The target is an OLD protein-like TOPRIM domain-containing protein from Bacillales, possibly a single domain of it: MIVEGDTEEVVIRETVARMPEDMYKDFSYNWEVVKARGKAAIIPLVKYFNALGIYPNVIHDRDGGIEKAFNFNKSILDAVGDPNRVFPIKECMEDLLGYKSSSSDKPYKAYHFINSNWGKKWEDINPEWRGIIEQIIYGKKEINTSYIGVAATKDEN

The starting design is a 64-residue minibinder: MSKRQKRRRAILSDARYLVRLVEQFEEAIEESDSDDYDADKAEASDEINEYVVDFAEEEREYFQ

Modelled complex:
Amino acid sequence: MIVEGDTEEVVIRETVARMPEDMYKDFSYNWEVVKARGKAAIIPLVKYFNALGIYPNVIHDRDGGIEKAFNFNKSILDAVGDPNRVFPIKECMEDLLGYKSSSSDKPYKAYHFINSNWGKKWEDINPEWRGIIEQIIYGKKEINTSYIGVAATKDEN
Amino acid sequence: MSKRQKRRRAILSDARYLVRLVEQFEEAIEESDSDDYDADKAEASDEINEYVVDFAEEEREYFQ
Repeated sequence: MIVEGDTEEVVIRETVARMPEDMYKDFSYNWEVVKARGKAAIIPLVKYFNALGIYPNVIHDRDGGIEKAFNFNKSILDAVGDPNRVFPIKECMEDLLGYKSSSSDKPYKAYHFINSNWGKKWEDINPEWRGIIEQIIYGKKEINTSYIGVAATKDEN
Repeated sequence: MSKRQKRRRAILSDARYLVRLVEQFEEAIEESDSDDYDADKAEASDEINEYVVDFAEEEREYFQ
């Protein structure tokens, strides 16, 4: 999965720490987190992975109040080519989690917020965020899953 | 370390390098201060995309 930066990496690390054992093993085997360090690099990363036969999921900030950043959202969707693999987050990760964003120490503030507000179990994670991760992991199988050939059932049809 | 794990680590290393390269290209384009920026941006975008495809093809050959 491709994410925008260090804040998202922290949030995912705290999410993985709360996974049940079977989910953790599946995530560890089938998934990797790649930081784009902004929206501009998401598009080349998607093209790079597609050239390798890898079709990533993308989590990015919506950024509706930032015209240059918001304009990338359509280009990201076009590059991915499948809306089921693109997850625009409200306006940003901090908005989704429910605390006020700041220009400094964003990853540390996310860590502090999560450890103050999430319990240690999977069900204690922010429900909207948990739902996104469940949809990525379980809603659509990676190319390397055992039932790529069973894609003939075509649940997406 | 397994062959699968080696491929996975190499792909991640390449992805990080690509992100740095894109940042460098984006900075160079923005420093141009061109009002013909849309045309320059479109040309530079095509160059970045060609580089990305070539880079992926080199990695595919290496991991055949």

The site centres on a target helix bearing P44, L45, Y48, F49 and L52, a largely nonpolar surface. Beside it lie the backbone of S28, Y29 and W31, the acidic E32 and the basic R37. The binder's first helix spans these features, from R4 and R8 at one end to E23 at the other, while its second helix lies along target P44, K47, Y48 and A51.

All structures and binding outcomes here come from computation, and none has been tested by experiment. Every replacement is in the binder, and each mutant is compared with the working design, the best so far.

## Mutant 1

With I11->Y and V19->I, the binder is predicted to hold the target less firmly. In the starting design, I11 rests against target F49 and L52, and V19 against A36, R37 and L45. The mutant cannot be placed reliably on the target. Both side chains grow, so crowding is plausible, but either could be responsible.

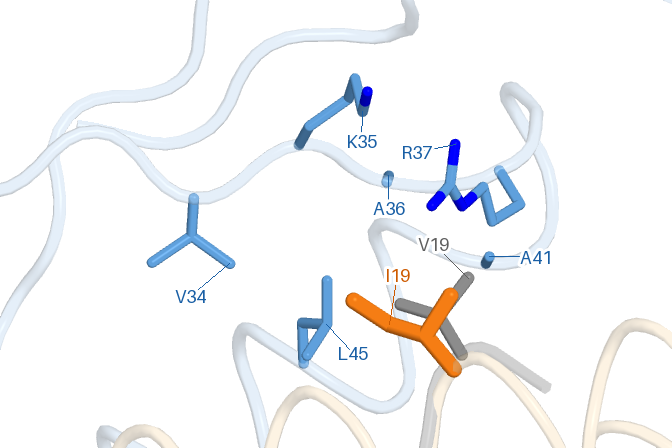
V19->I near target A36, R37 and L45, with the old side chain in gray, the new one in orange and target residues in blue. Only one of the repeated predictions is pictured each time, with dashes for its possible hydrogen bonds; only those that persist from model to model count as bonds in the text.

## Mutant 2

Against the working design, E23->P likely loses on predicted binding. E23, in the first helix, lies against target R37 and forms a salt bridge with it. Proline removes the charge and a backbone hydrogen-bond donor, so it may disturb both the ion pair and the helix. No dependable binding mode emerges.

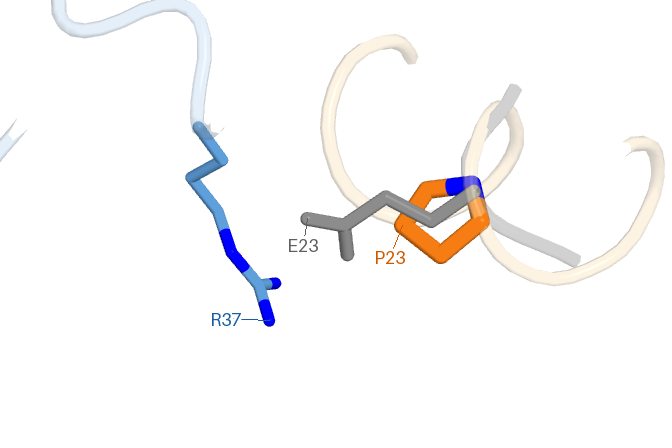
E23->P beside target R37.

## Mutant 3

L18->E is expected to impair binding. L18, midway along the first helix, meets the ring of target Y48. The mutant's position on the target is uncertain, perhaps because a carboxylate is costly to bury in such nonpolar surroundings.

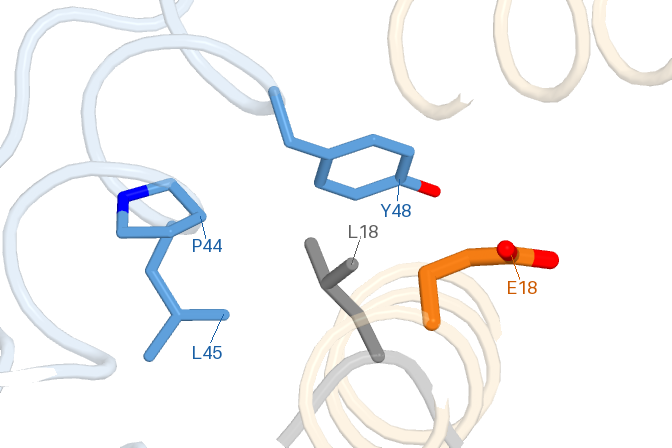
L18->E near target P44, L45 and Y48, with the mutant laid onto the earlier design's pose.

## Mutant 4

With R8->F, the modelled hold on the target weakens. R8 hydrogen-bonds to the backbone of target S28, Y29 and W31 and pairs with the charge of E32. A phenyl ring can do neither, which probably explains why no convincing complex forms.

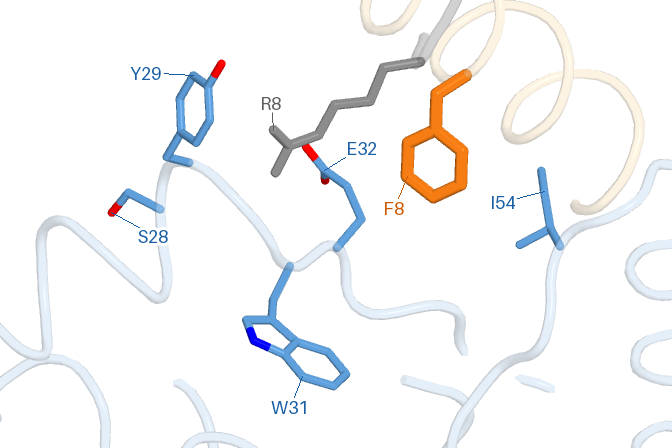
R8->F among target S28, Y29, W31 and E32.

## Mutant 5

V52->A comes out ahead on predicted binding. In the second helix, valine touches target P44, K47 and Y48, whereas alanine keeps P44 and Y48. Binder E23 also stops lying against R37, though their salt bridge survives. The smaller side chain may let the helix settle more comfortably, and alanine favors helical structure more than valine does. A52 enters the working design.

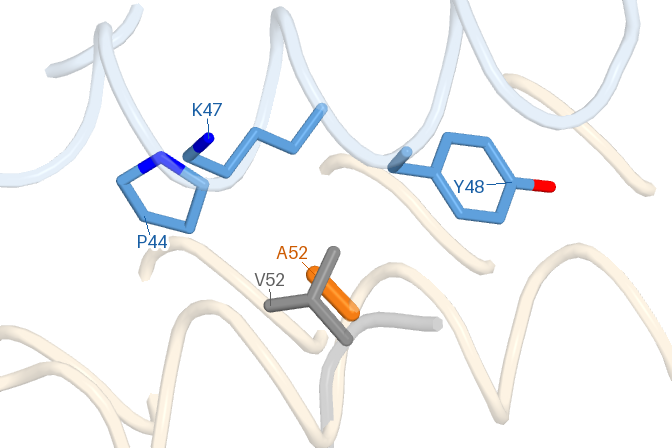
V52->A facing target P44, K47 and Y48.

## Mutant 6

F55->L is predicted to improve binding. Both side chains lean on target Y48 from the second helix, so this contact does not require an aromatic partner. Binder R60 additionally reaches target L52, suggesting that leucine allows a better fit farther along the helix. L55 is kept.

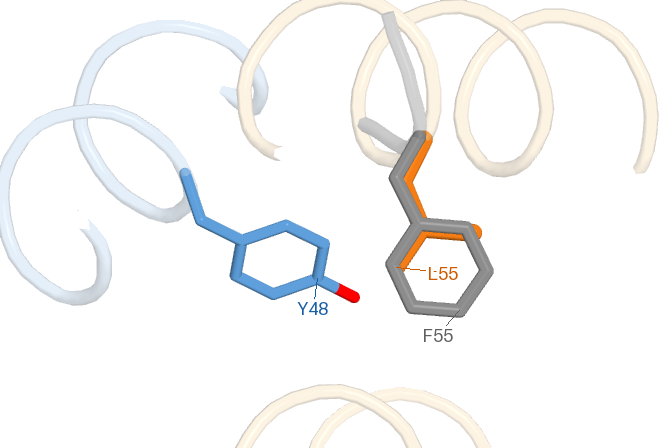
F55->L against target Y48.

## Mutant 7

With R4->Q and R8->A, the binder is computed to hold the target less firmly. R4 lies on target Y29 and hydrogen-bonds to its backbone, while R8 engages E32 and the backbone of S28 and W31. Neither new residue maintains a contact. This end of the first helix appears to lose its polar anchor, although the cost cannot be divided between the replacements.

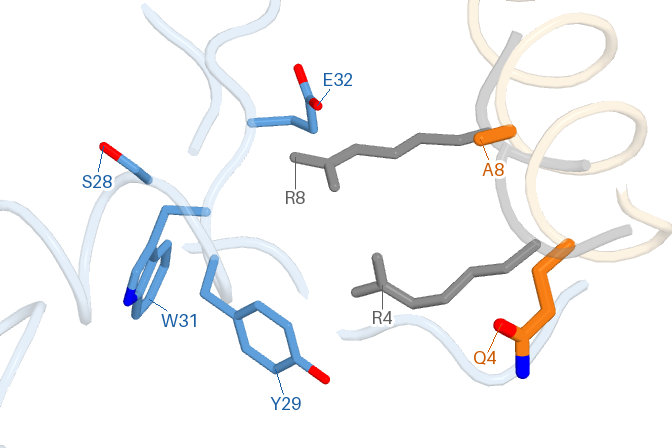
R4->Q and R8->A near target S28, Y29, W31 and E32.

## Mutant 8

V22->I falls behind the working design on predicted binding. Valine sits against target A40 and A41, and isoleucine keeps these contacts while extending to P44. The added contact brings no benefit, possibly because the extra carbon crowds a space that valine already fills.

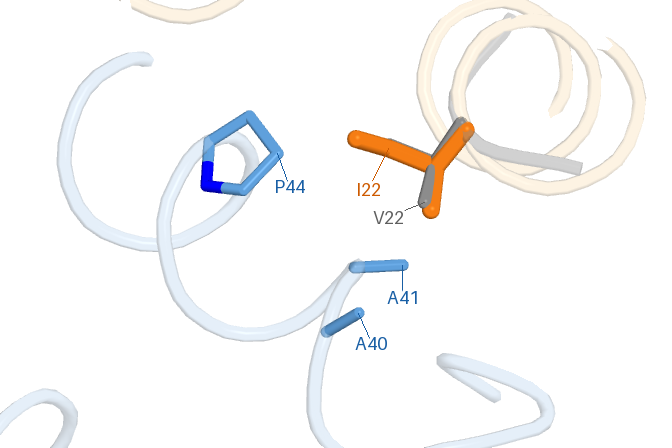
V22->I beside target A40, A41 and P44.

## Mutant 9

Together, L18->F and A52->L are expected to impair binding severely. L18 now touches target L45 and Y48, and A52 touches P44 and Y48. With both enlarged, the binder finds no reliable placement. Added bulk from both helices may leave too little room for Y48, but the individual effects are unresolved.

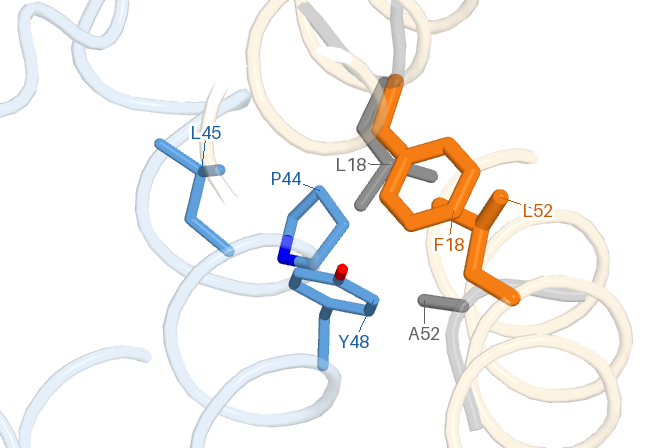
L18->F and A52->L around target P44, L45 and Y48.

## Mutant 10

With A52->L and E59->D, the modelled hold is far weaker. E59 only grazes target Y48 and L52, whereas A52 sits directly on P44 and Y48. Again the complex is poorly defined. Leucine at binder position 52 is the natural suspect, since it recurs here and alanine outperforms valine, but it is never tested alone.

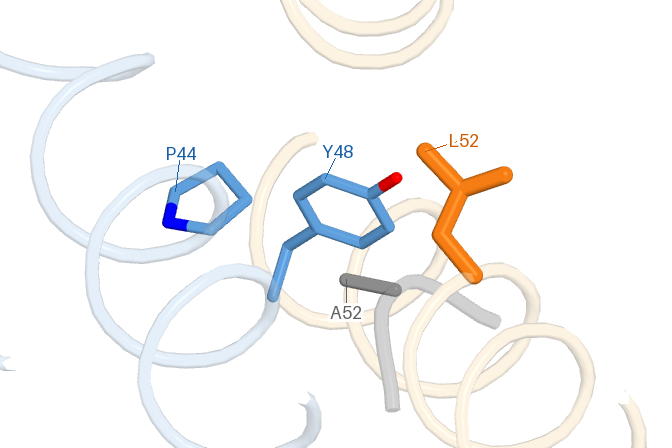
A52->L facing target P44 and Y48.

## Mutant 11

I11->M roughly ties with the working design on predicted binding. Methionine preserves the contacts with target F49 and L52 and adds I54. Elsewhere, binder K41 comes against target F72. This nonpolar patch seems to accept a flexible chain as readily as a branched one, and I11 stays.

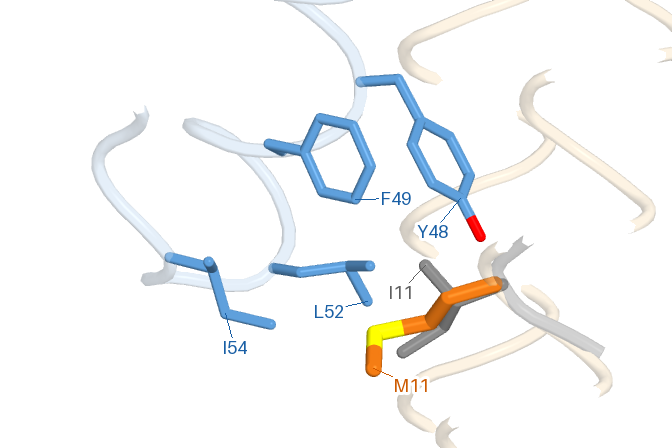
I11->M near target F49, L52 and I54.

## Mutant 12

K41->Y is computed to improve binding. The lysine, in the second helix, has no lasting contact in the working design, whereas tyrosine meets target F72. An aromatic ring plausibly covers this nonpolar side chain better than a mobile, charged one does. Y41 is carried forward.

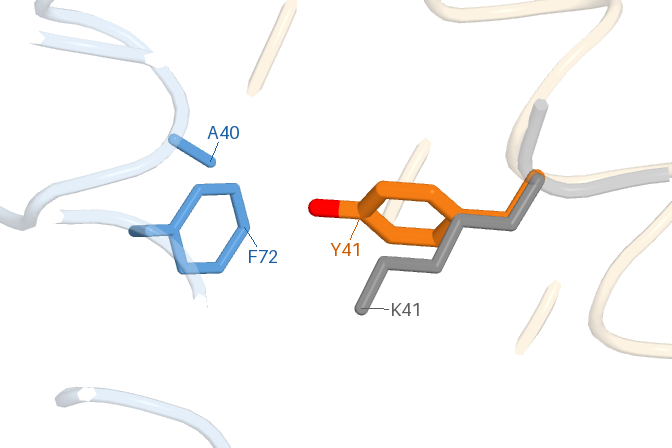
K41->Y near target A40 and F72.

## Mutant 13

With E23->R and A56->F, the binder is predicted to hold the target much less firmly. Arginine touches target R37 and hydrogen-bonds to its backbone, but substitutes like charges for the salt bridge. Phenylalanine meets the same target residues as alanine: Y48, A51 and L52. Binder N49 gains contact with P44, while R60 loses its hydrogen bond to the A51 backbone. Repulsion, crowding or both could account for the decline.

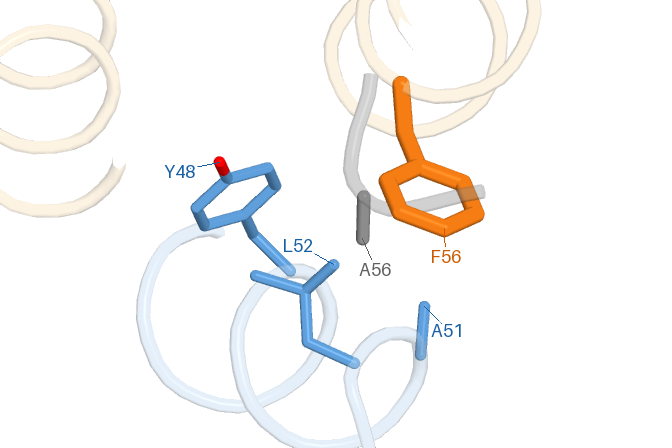
A56->F against target Y48, A51 and L52.

## Mutant 14

Against the working design, R7->P loses heavily on predicted binding. R7 merely brushes target L52, and proline makes no steady contact. More tellingly, binder R4 loses its hold on both the side chain and backbone of Y29, although E59 gains a hydrogen bond to Y48. Proline probably distorts the first helix and dislodges its anchoring end.

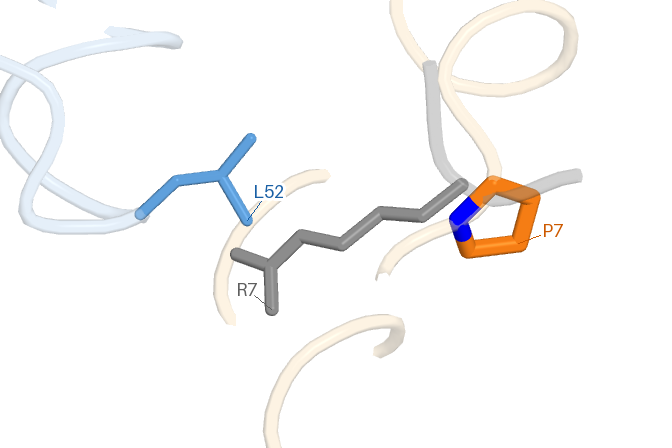
R7->P near target L52.

## Mutant 15

D14->S with V19->M is expected to impair binding. Serine still touches target Y48 but lacks aspartate's hydrogen bond, which binder E59 now supplies, and I11 also reaches that ring. Methionine adds target A41 to valine's contacts with A36, R37 and L45. Meanwhile, binder L18 loses L45, V22 loses A40, and E23 loses its salt bridge to R37. The first helix seems to shift, though neither replacement can be singled out.

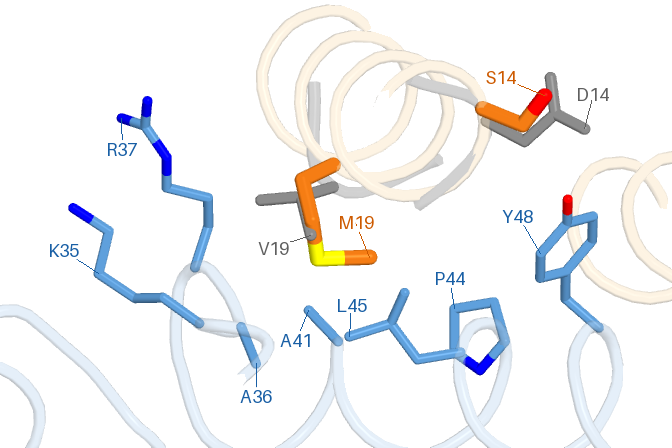
D14->S and V19->M near target A36, R37, A41, L45 and Y48.

## Mutant 16

With I11->M, now alongside Y41, the modelled hold is about as firm as before. This time methionine keeps target L52 and trades F49 for I54. Nonpolar coverage seems to matter more here than the exact partners, and I11 again remains.

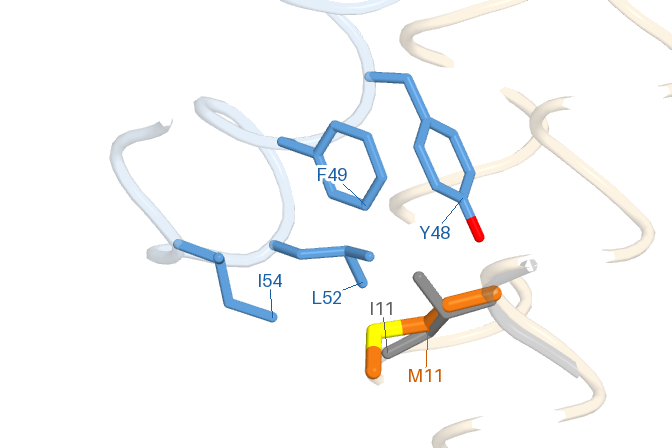
I11->M beside target F49, L52 and I54.

## Mutant 17

L55->Y trails far behind the working design on predicted binding. Leucine rests on target Y48, whereas tyrosine scarcely reaches it. Phenylalanine also does less well than leucine here, yet maintains the contact, so tyrosine's hydroxyl may add a further penalty to an already awkward ring.

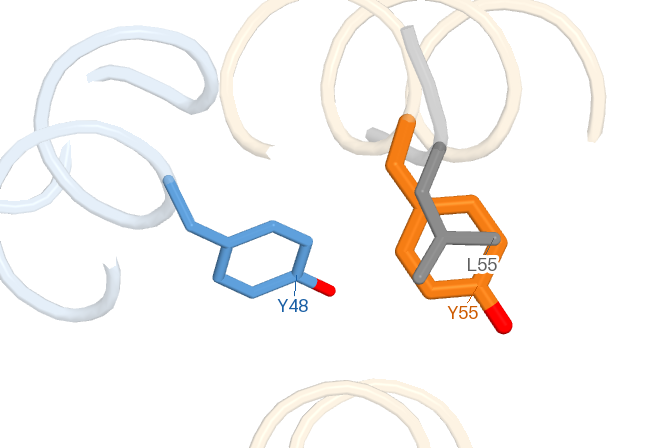
L55->Y beside target Y48.

## Mutant 18

A15->W with V53->E is predicted to impair binding greatly. A15 lies just within reach of target V34, L45 and F49, and tryptophan presses against these and K35. Glutamate firms up valine's marginal contact with K47, without forming a salt bridge. However, binder R8 loses its hydrogen bonds to the S28 and W31 backbone, and L12 leaves E32. Tryptophan may wedge the first helix away, though glutamate could also contribute.

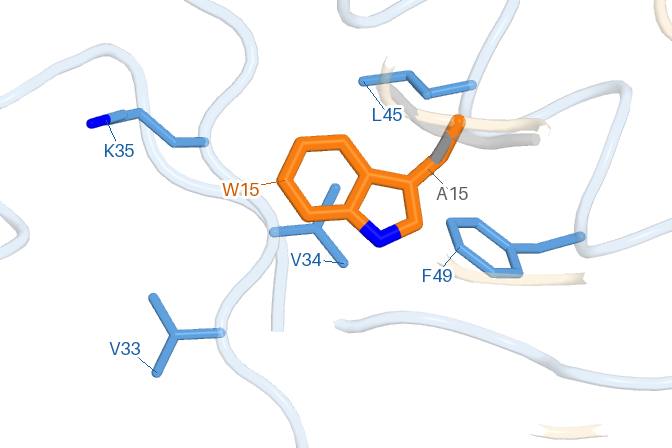
A15->W among target V34, K35, L45 and F49.

## Mutant 19

With I48->V and A56->G, the binder is computed to hold the target more firmly. Valine retains isoleucine's contact with target P44. Glycine only skims Y48, A51 and L52, which alanine touches directly, and binder R60 loses its hydrogen bond to the A51 backbone. These contacts do not explain the gain, though less bulk may ease the second helix into place. Both replacements are kept, with the credit undivided.

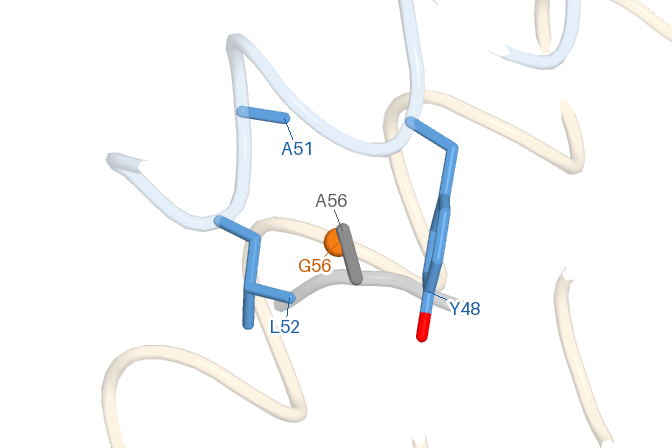
A56->G facing target Y48, A51 and L52.

## The resulting design

The best design overall carries K41->Y, I48->V, V52->A, F55->L and A56->G, all in the second helix. Its predicted binding is far better than that of the starting design, and its interface is modelled with confidence.

Its sequence is: MSKRQKRRRAILSDARYLVRLVEQFEEAIEESDSDDYDADYAEASDEVNEYAVDLGEEEREYFQ

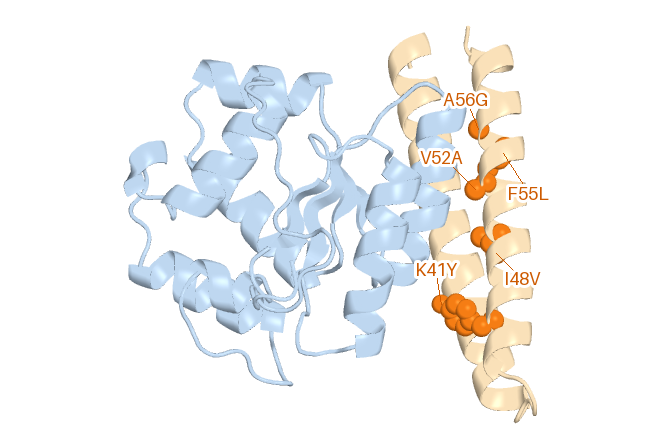
The final complex, with the target in pale blue, the binder in pale orange and the side chains that differ from the start as orange spheres.

## What the target asks of a binder

The predictions favor a first helix held by polar contacts at its ends and nonpolar contacts between them. Binder R4 and R8 supply long, positive hydrogen-bond donors for the backbone around target Y29, with R8 also pairing with E32. An acidic residue at binder position 23 complements target R37. In between, the preferred side chains are aliphatic: isoleucine or methionine at 11, leucine at 18, and valine at 19 and 22. Target Y48 is the hub, surrounded in the final model by binder I11, D14, L18, A52, L55 and E59, with E59 providing the hydrogen bond.

On the second helix, the predictions favor compact side chains: alanine at 52, leucine at 55, and, as a pair, valine at 48 and glycine at 56. Tyrosine at 41 is a favorable enlargement, although its contact with target F72 is not a steady feature of the final model.

The models argue against proline in the first helix, a negative charge at 18, removal of the anchoring arginines, isoleucine at 22 and tyrosine at 55. Bulky residues at 15, 18, 52 and 56 are also suspect, on evidence from paired replacements. On this surface, predicted binding appears to depend more on a comfortable fit of both helices than on added contacts.